Substitutions in an antibody Fv against the CDI system lipoprotein BcpO

The target, BcpO from Burkholderiaceae: MRNRLKQRCVVLALFALLAACQNVPPNAPPMPPPKPEMQPVLPNTFWVMGYWRWSGTQWTWIPGHLAPKP

The starting binder: VH: QVQLQQSGAELVRPGASVTLSCKASGYTFTGLVIHWVKQTPVHGLEWIGTILLYYGIIAYNQKFKGKAILTAGKSSSTAYMELRSLTSEDSAVYYCTGGYGTFQYWGQGTLVTVSA VL: DVVMTQTPLSLPVSLGDQASISCRSSQSLLHSNGNTYLHWYLQKPGQSPNLLIYKVSGRYSGVPDRFSGSGSGTDFTLKISRVEAEDLGVYFCSQQLGTPITFGGGTKLEIK

Here is the predicted structure of the unmutated complex.
């Protein structure tokens, strides 16, 4: 019987609501809580929140970053 | 784990220009933000400007606009600062610093000495 | 520009003393997102500055718990509960709410 992958969507922070969906095996450990971030402010930018990404074998933290305002 | 490696000390004459470099390692390129900071005994720490390396977006302290020019080599993960029309007032230690937010990681500093 | 004023300029101590450093900003450092963008750095002799405290009270990775930050609005304090030799150097506060990003003039923590 083959394992079914679960699709999990990650909703990014208020100013950058991006849905990131991932194929996570059913036997994967639970996604860890988000890491605290500094969330700096700079003119003409907004903060893109960090999130956990499934690497195929483990959860990997993808740090947040500043991006240009649209 | 993130490291910022700065170029070596510079001895230059008034009126010349110099380009300082700051190479980042152990760092995701998309999130890299590099600030440049000047340190002198008289004025302490002064922020020069910021570059978002992936996006190429630059913010300057107005005090340094025209004096400093920030650029980036995206493929080499290197930030550059050119200092133009040097005077003795430009003699200082210059730091690159940054990360994903505030000044988390600091280069070792580059001494610039402007002497006739 | 946001002016950052540190006091005292020099703080002589004996090892084991408590030390307290004040930083005052010319305007509130509170952002509408609820964060207060006040940070503390230590520059040890012959070294680059290092981040100690971010957003008023968050200890950066590897910073001993004898360091604590507090304050709000325009008035902020860094405390060291028991000064050790490795704590000597110049302490800077900084604001990153607005540009230009600005620093306090520094407080030199030194042995009596």
């Amino acid at each position: 019987m083959r394992n079914r992958l679960k699709q999990r969507c990650v909703v990014l922070a208020l100013f950058a609501l991006l849905a990131a969906c991932q194929n996570v095996p059913p036997n994967a450990p639970p996604m860890p809580p988000p890491k605290p971030e500094m969330q700096p402010v700079l003119p003409n930018t907004f903060w893109v929140m960090g999130y956990w990404r499934w690497s195929g074998t483990q959860w990997t933290w993808i740090p947040g970053h500043l991006a240009p305002k649209p | 784990q993130v490291q910022l490696q700065q170029s070596g000390a510079e001895l230059v004459r008034p009126g010349a220009s110099v380009t300082l470099s700051c190479k980042a390692s152990g760092y995701t390129f998309t999130g890299l933000v590099i600030h440049w900071v000047k340190q002198t005994p008289v004025h302490g720490l002064e922020w020069i400007g910021t570059i978002l390396l992936y996006y190429g977006i630059i913010a300057y302290n107005q005090k340094f606009k025209g004096k400093a020019i920030l650029t980036a080599g995206k493929s080499s993960s290197t930030a550059y600062m050119e200092l133009r029309s040097l005077t003795s007032e430009d003699s200082a230690v210059y730091y690159c610093t940054g990360g994903y937010g505030t000044f988390q990681y600091w280069g070792q500093g580059t001494l610039v000495t402007v002497s006739a | 520009d946001v002016v950052m004023t540190q006091t005292p300029l020099s703080l002589p101590v004996s090892l084991g003393d408590q030390a307290s450093i004040s930083c005052r900003s010319s305007q509130s450092l509170l952002h509408s997102n609820g964060n207060t963008y006040l940070h503390w750095y230590l520059q040890k002799p012959g070294q680059s500055p290092n981040l100690l405290i971010y957003k008023v009270s968050g200890r950066y990775s590897g910073v001993p718990d004898r360091f604590s930050g507090s304050g709000s609005g325009t008035d902020f304090t860094l405390k060291i509960s028991r000064v050790e030799a490795e704590d000597l150097g110049v302490y800077f506060c900084s604001q990153q709410l607005g540009t230009p990003i600005t620093f306090g003039g520094g407080t030199k923590l030194e042995i009596k």

The Fv meets two stretches of the target. VL and part of VH CDR3 cover a loop from Glu37 to Pro43, while VH also touches Pro63 and the strand from Leu66 to Pro68. Binder residues are marked VH or VL and numbered sequentially along each chain; unmarked residues are the target's. All structures and binding effects are computed, so they may be mistaken. Each trial starts from the parent, the best design so far.

Q: What is the impact on binding of VL tyrosine 37 to isoleucine with VL tyrosine 60 to lysine?

A: Predicted strength decreases. In the parent, VL Tyr37 hydrogen-bonds to the Gln39 backbone and lies against Gln39 and Val41, while VL Tyr60 touches Met38. The variant has no reliable pose, so its contacts are unknown.

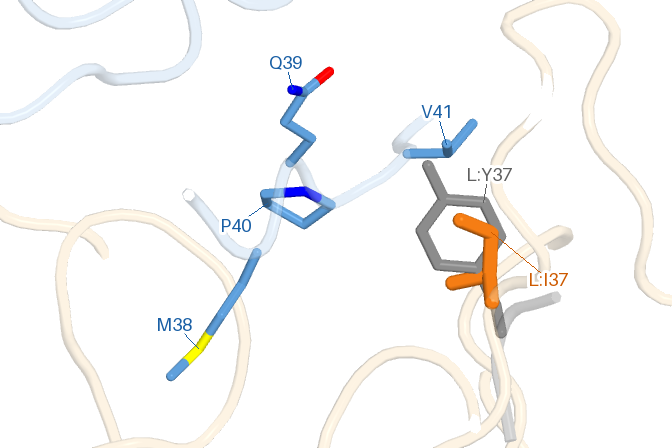
VL tyrosine 37 to isoleucine near Gln39 and Val41, with the old side chain gray, the new one orange and target residues blue. In every panel, a dashed line is a polar contact in that particular model; the text follows the consensus of the predictions, so the two can differ.

Q: Does VH leucine 52 to tryptophan with VH tyrosine 100 to tryptophan bring stronger binding?

A: No, modelled binding weakens. The original side chains rest on Leu66 and Pro63, respectively. Bulkier rings may crowd these spots, though the pose is too uncertain to tell.

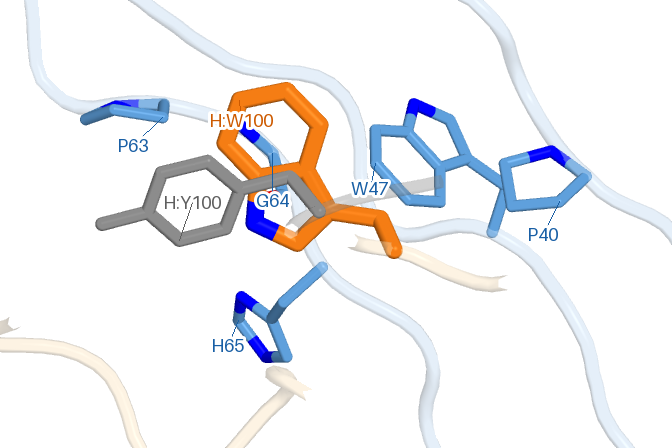
VH tyrosine 100 to tryptophan near Pro40 and Pro63.

Q: Would VL asparagine 33 to aspartate with VL asparagine 35 to proline strengthen the grip?

A: No, the predicted grip weakens. The asparagines only graze Val41 and Gln39, yet the variant finds no dependable pose. Added charge or a constrained backbone could disturb VL CDR1.

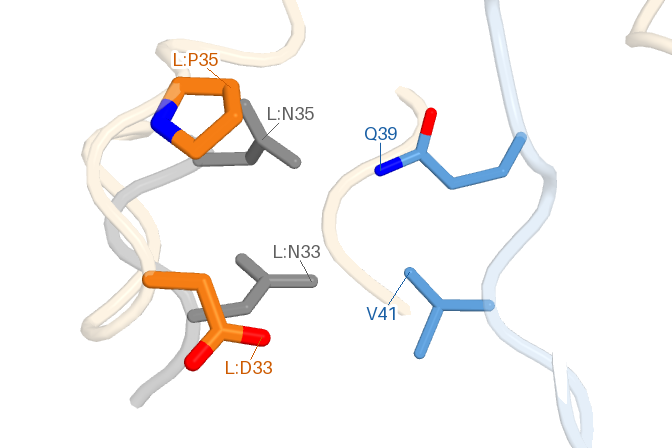
VL asparagine 33 to aspartate and VL asparagine 35 to proline near Gln39 and Val41.

Q: How does VL glutamine 96 to arginine with VL leucine 97 to valine affect binding?

A: Computed strength falls, and the pose becomes uncertain. Both original residues brush Val41, and VL Gln96 also brushes Pro40. A long, charged arginine may suit this nonpolar patch poorly.

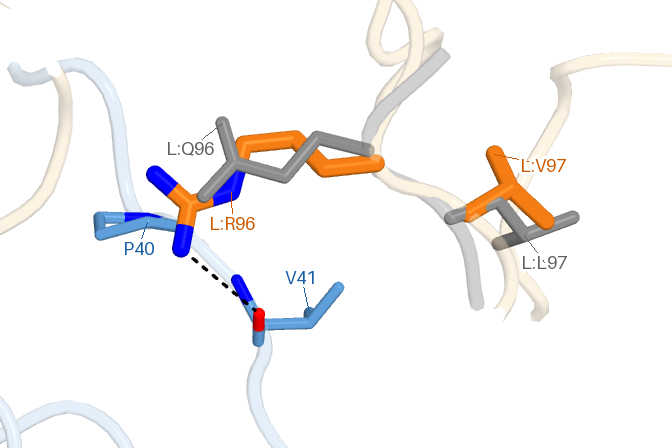
VL glutamine 96 to arginine and VL leucine 97 to valine near Pro40 and Val41.

Q: Does VL tyrosine 37 to threonine with VL tyrosine 60 to aspartate improve on the parent?

A: No, predicted binding weakens, with no trustworthy pose. Removing both rings has now cost binding twice, perhaps through lost cover over Met38, Gln39 and Val41, but neither position is tested alone.

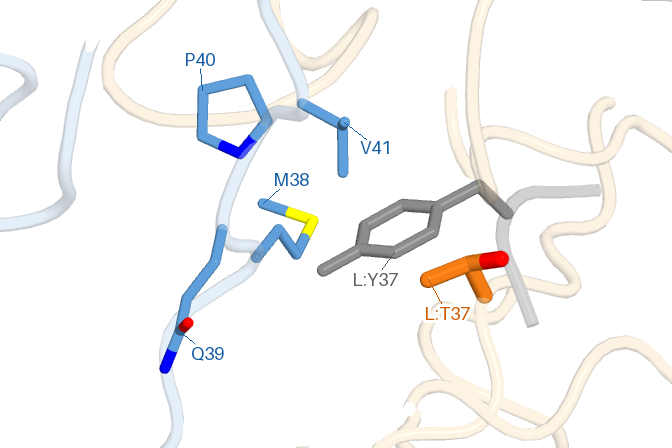
VL tyrosine 37 to threonine beside Met38 through Val41.

Q: Would VH leucine 52 to tyrosine with VL threonine 99 to serine tighten the hold?

A: No, the modelled hold loosens, and no pose is convincing. A ring may fit poorly against Leu66, or serine may miss the methyl group that threonine can offer Pro43.

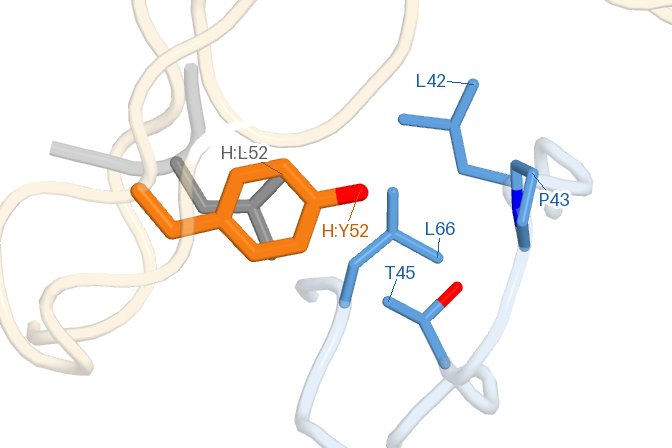
VH leucine 52 to tyrosine near Leu42 and Leu66.

Q: What is the impact of VH phenylalanine 103 to histidine?

A: Predicted strength increases greatly, making this the parent. Neither side chain steadily touches the target, so the effect is probably indirect, perhaps a resettling of VH CDR3. VH Gly101 gains a backbone hydrogen bond with Gly64, and VL Asn35 bonds to Gln39. VH Thr102 shifts from Met38 to Glu37, and VL Tyr60 leaves Met38.

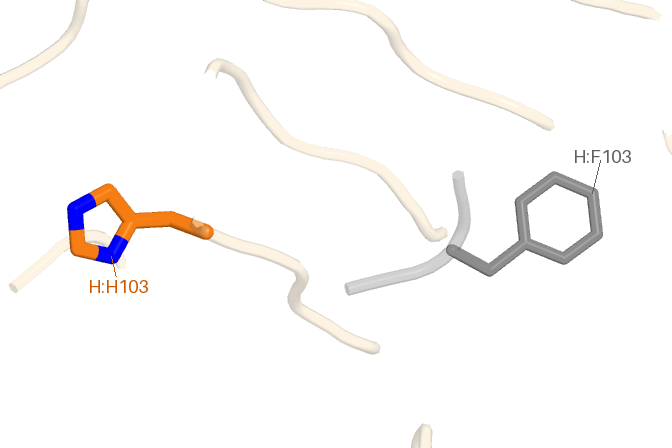
VH phenylalanine 103 to histidine, with the old binder laid onto the new pose and no target residue close enough to draw.

Q: Does VH tyrosine 55 to asparagine with VH glycine 99 to aspartate bring stronger binding?

A: Yes, stronger binding is predicted, and both are kept. VH Asn55 gives up most of the tyrosine's contact with Ala67 and Pro68, but VH Asp99 reaches Met38 and Pro40, where glycine had no steady contact. VH Val33 joins it at Pro40, and VH Tyr54 meets His65 and bonds to the Leu66 backbone. These gains apparently outweigh the losses, which include the Gly64 bond.

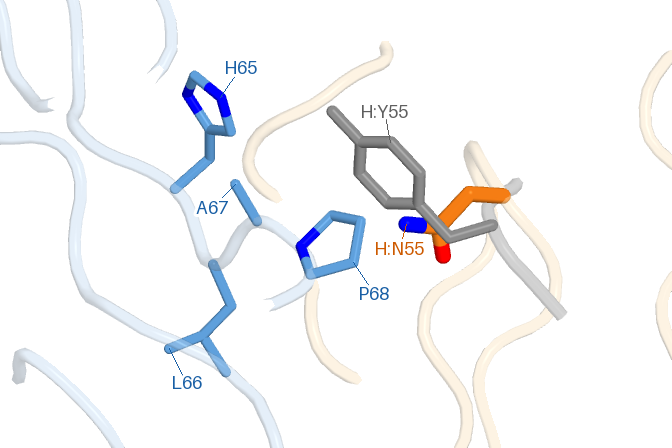
VH tyrosine 55 to asparagine beside His65 through Pro68.

Q: Would VL lysine 55 to histidine with VL leucine 97 to valine strengthen the grip?

A: No, predicted binding stays roughly where it was, and the parent remains. Histidine keeps lysine's packing and backbone hydrogen bond at Met38 but drops the bond to the Glu37 backbone, which therefore seems dispensable. VL Val97 skims Val41 as leucine does.

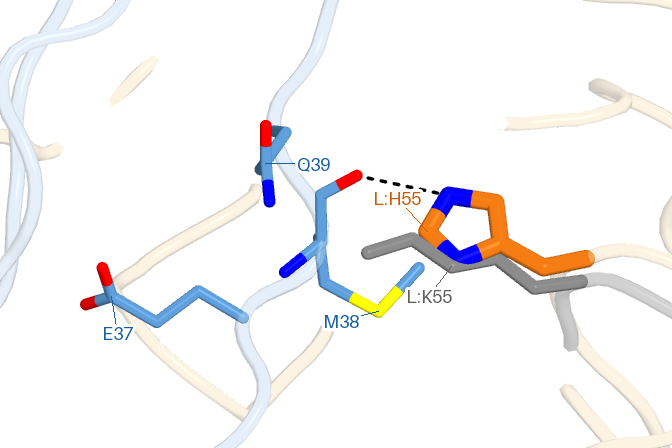
VL lysine 55 to histidine near Glu37, Met38 and Gln39.

Q: How does VH phenylalanine 29 to tyrosine with VL tyrosine 54 to proline affect binding?

A: Computed strength increases, and both carry forward. Phenylalanine had no steady contact, whereas VH Tyr29, with its added hydroxyl, hydrogen-bonds to Arg53 and lies against Ile62 and Pro63. VL Pro54 still touches Met38, now joined by VL His39. Either substitution could contribute.

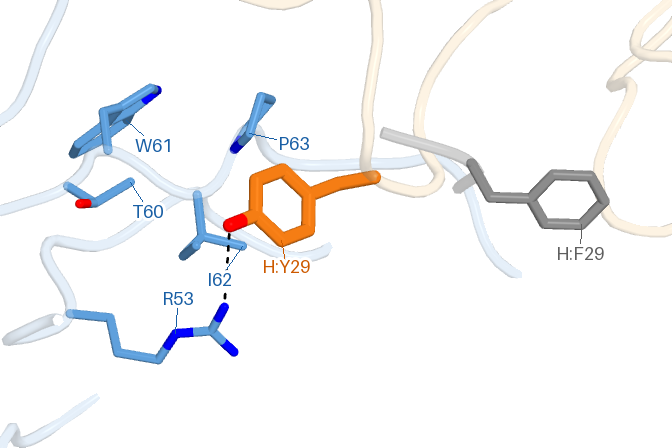
VH phenylalanine 29 to tyrosine near Arg53, Ile62 and Pro63, with the old binder laid onto the new pose.

Q: Does VH glycine 31 to leucine improve on the parent?

A: No, predicted binding weakens. Glycine only skirts Gly64 and His65. Leucine presses against His65, but VH Tyr29 loses its Arg53 bond, suggesting that the bulk displaces VH CDR1.

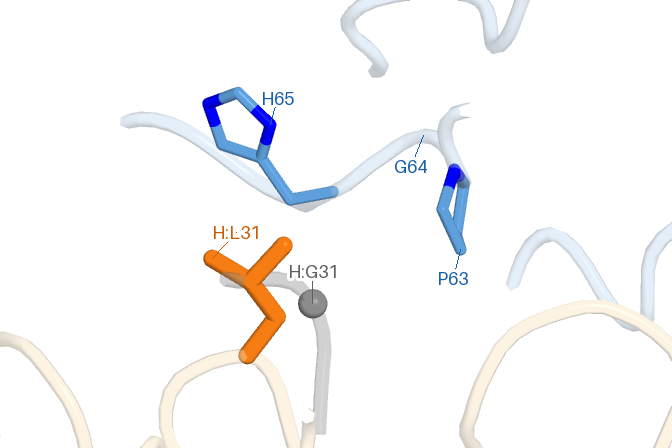
VH glycine 31 to leucine near Pro63, Gly64 and His65.

Q: Would VH tyrosine 29 to leucine with VH aspartate 99 to lysine tighten the hold?

A: No, the modelled hold is far weaker, with no reliable pose. Leucine has no hydroxyl to offer Arg53, and lysine puts length and opposite charge where aspartate met Met38 and Pro40. Either could be responsible.

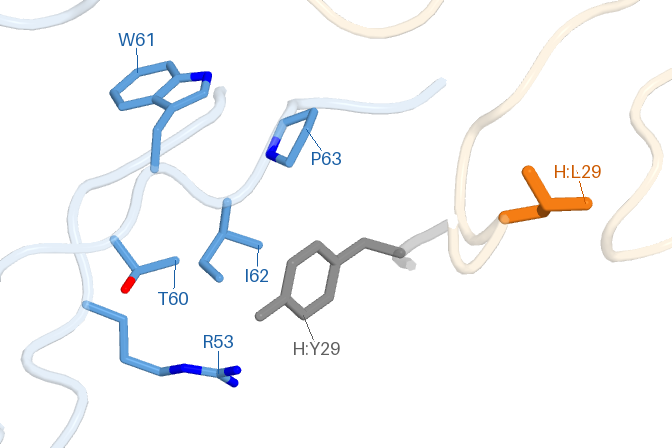
VH tyrosine 29 to leucine near Arg53, Ile62 and Pro63, with the variant laid onto the parent's pose.

Q: What is the impact of VH aspartate 99 to proline with VL leucine 97 to valine?

A: Predicted strength decreases. Proline still touches Met38 and Pro40, and valine still skims Val41, but VH Tyr29 loses Arg53, Ile62 and Pro63. Since the valine appeared in a neutral pair earlier, proline is the likelier cause, perhaps by tilting the binder.

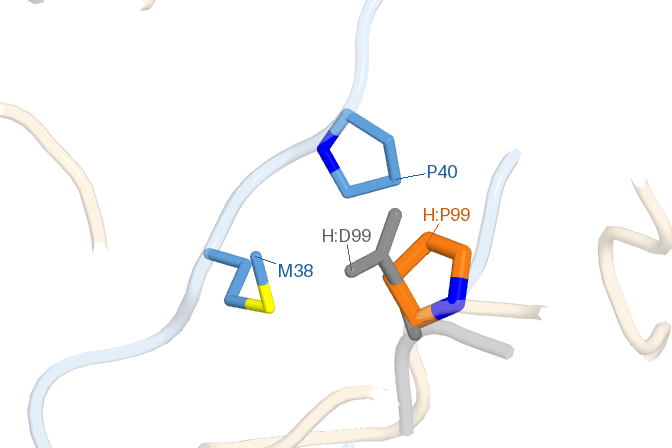
VH aspartate 99 to proline beside Met38 and Pro40.

Q: Does VL asparagine 35 to methionine with VL tyrosine 37 to phenylalanine bring stronger binding?

A: No; computed binding about matches the parent, which stays. Both hydrogen bonds to Gln39 vanish, but methionine lies against Gln39 and phenylalanine keeps Val41, so the ring may matter more than its hydroxyl. VH Tyr29 also loses its Arg53 bond, so that loss alone need not weaken predicted binding.

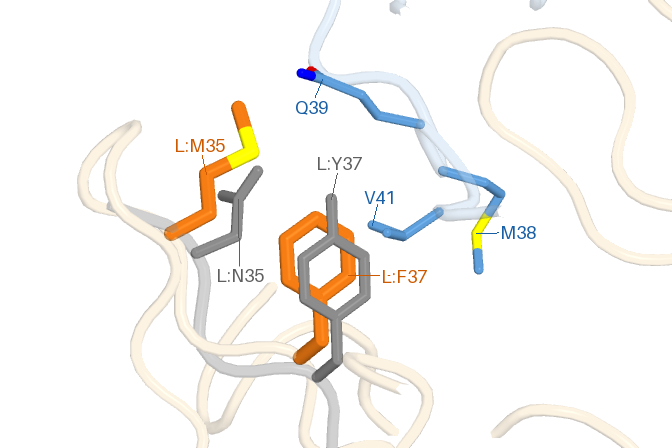
VL asparagine 35 to methionine and VL tyrosine 37 to phenylalanine near Gln39 and Val41.

Q: Would VH glycine 101 to proline with VL threonine 99 to alanine strengthen the grip?

A: No, the predicted grip weakens. Proline retains the backbone hydrogen bond that glycine now makes with Met38 and adds contact with Pro63, but alanine hardly reaches Pro43. VH Tyr29 trades Arg53 and Ile62 for the Gly64 backbone, and VH Val33 leaves Pro40. The lost packing may explain the decline.

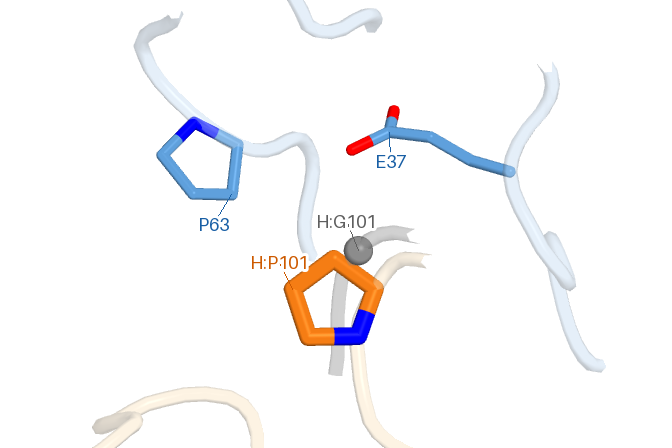
VH glycine 101 to proline near Glu37 and Pro63.

Q: How does VH threonine 30 to aspartate with VL asparagine 35 to glutamate affect binding?

A: Predicted strength is essentially unaffected, and neither is kept. VH Asp30 grazes Gly64 and His65 much as threonine does. VL Glu35 gives up the Gln39 hydrogen bond, which again looks expendable.

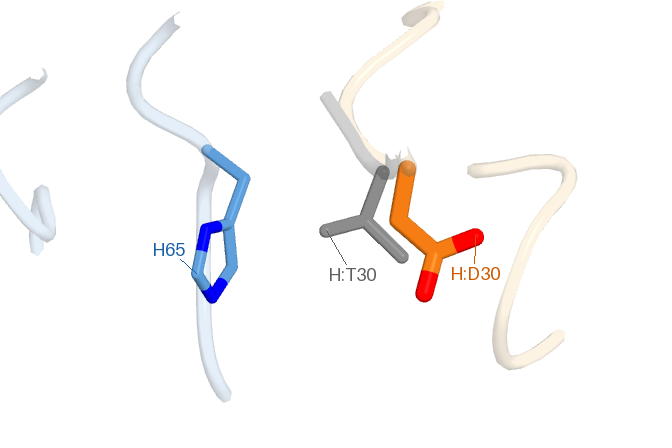
VH threonine 30 to aspartate near His65.

Q: Does VH threonine 102 to tyrosine improve on the parent?

A: No, modelled binding weakens. Threonine touches Lys35 and Glu37, while the ring spreads over Pro36, Glu37 and Met38. VH Asp99 loses Met38 and VH Tyr54 loses His65, so the larger residue may unseat better contacts.

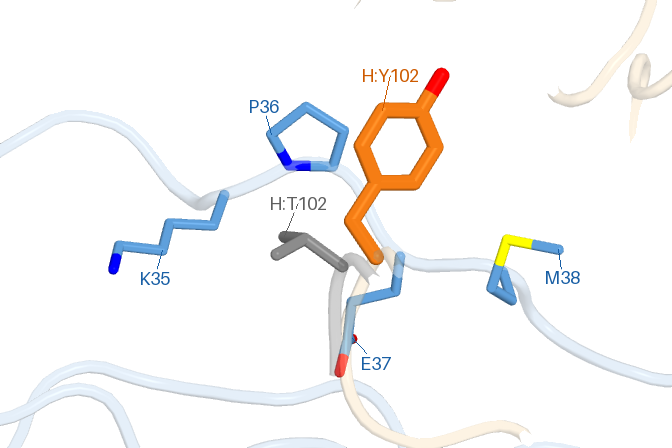
VH threonine 102 to tyrosine beside Lys35 through Met38.

Q: Would VL histidine 39 to methionine tighten the hold?

A: No, predicted binding stays about level, and the parent stands. Methionine makes less contact with Met38 than histidine does, and VL Pro54 loses it too, but VH Gln104 meets it and may compensate.

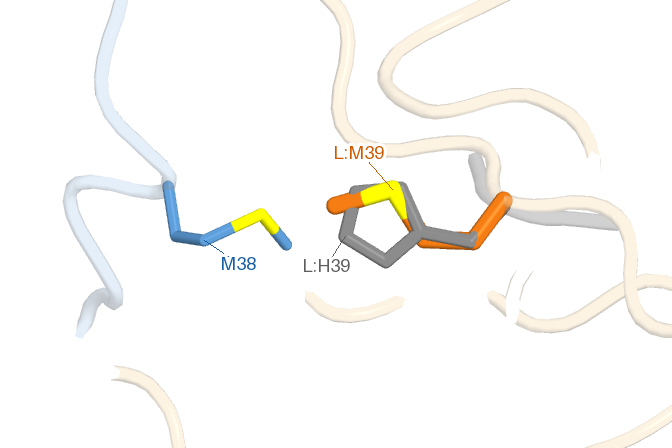
VL histidine 39 to methionine beside Met38.

The best design, predicted to bind far more strongly than the start and with a confidently modelled interface, carries VH Tyr29, VH Asn55, VH Asp99, VH His103 and VL Pro54.

Its sequence: VH: QVQLQQSGAELVRPGASVTLSCKASGYTYTGLVIHWVKQTPVHGLEWIGTILLYNGIIAYNQKFKGKAILTAGKSSSTAYMELRSLTSEDSAVYYCTGDYGTHQYWGQGTLVTVSA VL: DVVMTQTPLSLPVSLGDQASISCRSSQSLLHSNGNTYLHWYLQKPGQSPNLLIPKVSGRYSGVPDRFSGSGSGTDFTLKISRVEAEDLGVYFCSQQLGTPITFGGGTKLEIK

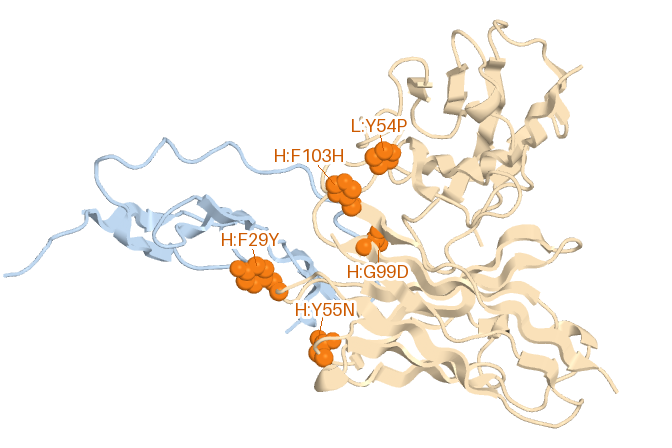
The whole final complex, with the target pale blue, the binder pale orange and side chains that differ from the start as orange spheres.

The predictions favor a binder that holds both target stretches together. On the loop, Met38 is surrounded by VH Asp99, VL His39, VL Leu51, VL Pro54 and VL Lys55, with hydrogen bonds to its backbone. They favor a compact aspartate at VH 99 by Pro40, an aromatic ring at VL 37 against Val41, and threonine at VL 99 against Pro43. Individual hydrogen bonds to Gln39 and the Glu37 backbone appear optional.

On the other stretch, they favor VH Tyr29 across Arg53, Ile62 and Pro63, VH Tyr100 on Pro63, and VH Leu52 and VH Tyr54 around His65 and Leu66. Histidine at VH 103 gives the clearest single gain without steadily touching the target.

They disfavor added bulk at VH 31 and VH 102. On evidence from paired substitutions only, they also disfavor large rings at VH 52, lysine or proline at VH 99, proline at VH 101, and smaller residues at VL 99. A new contact seems worthwhile only when the rest of the interface stays seated.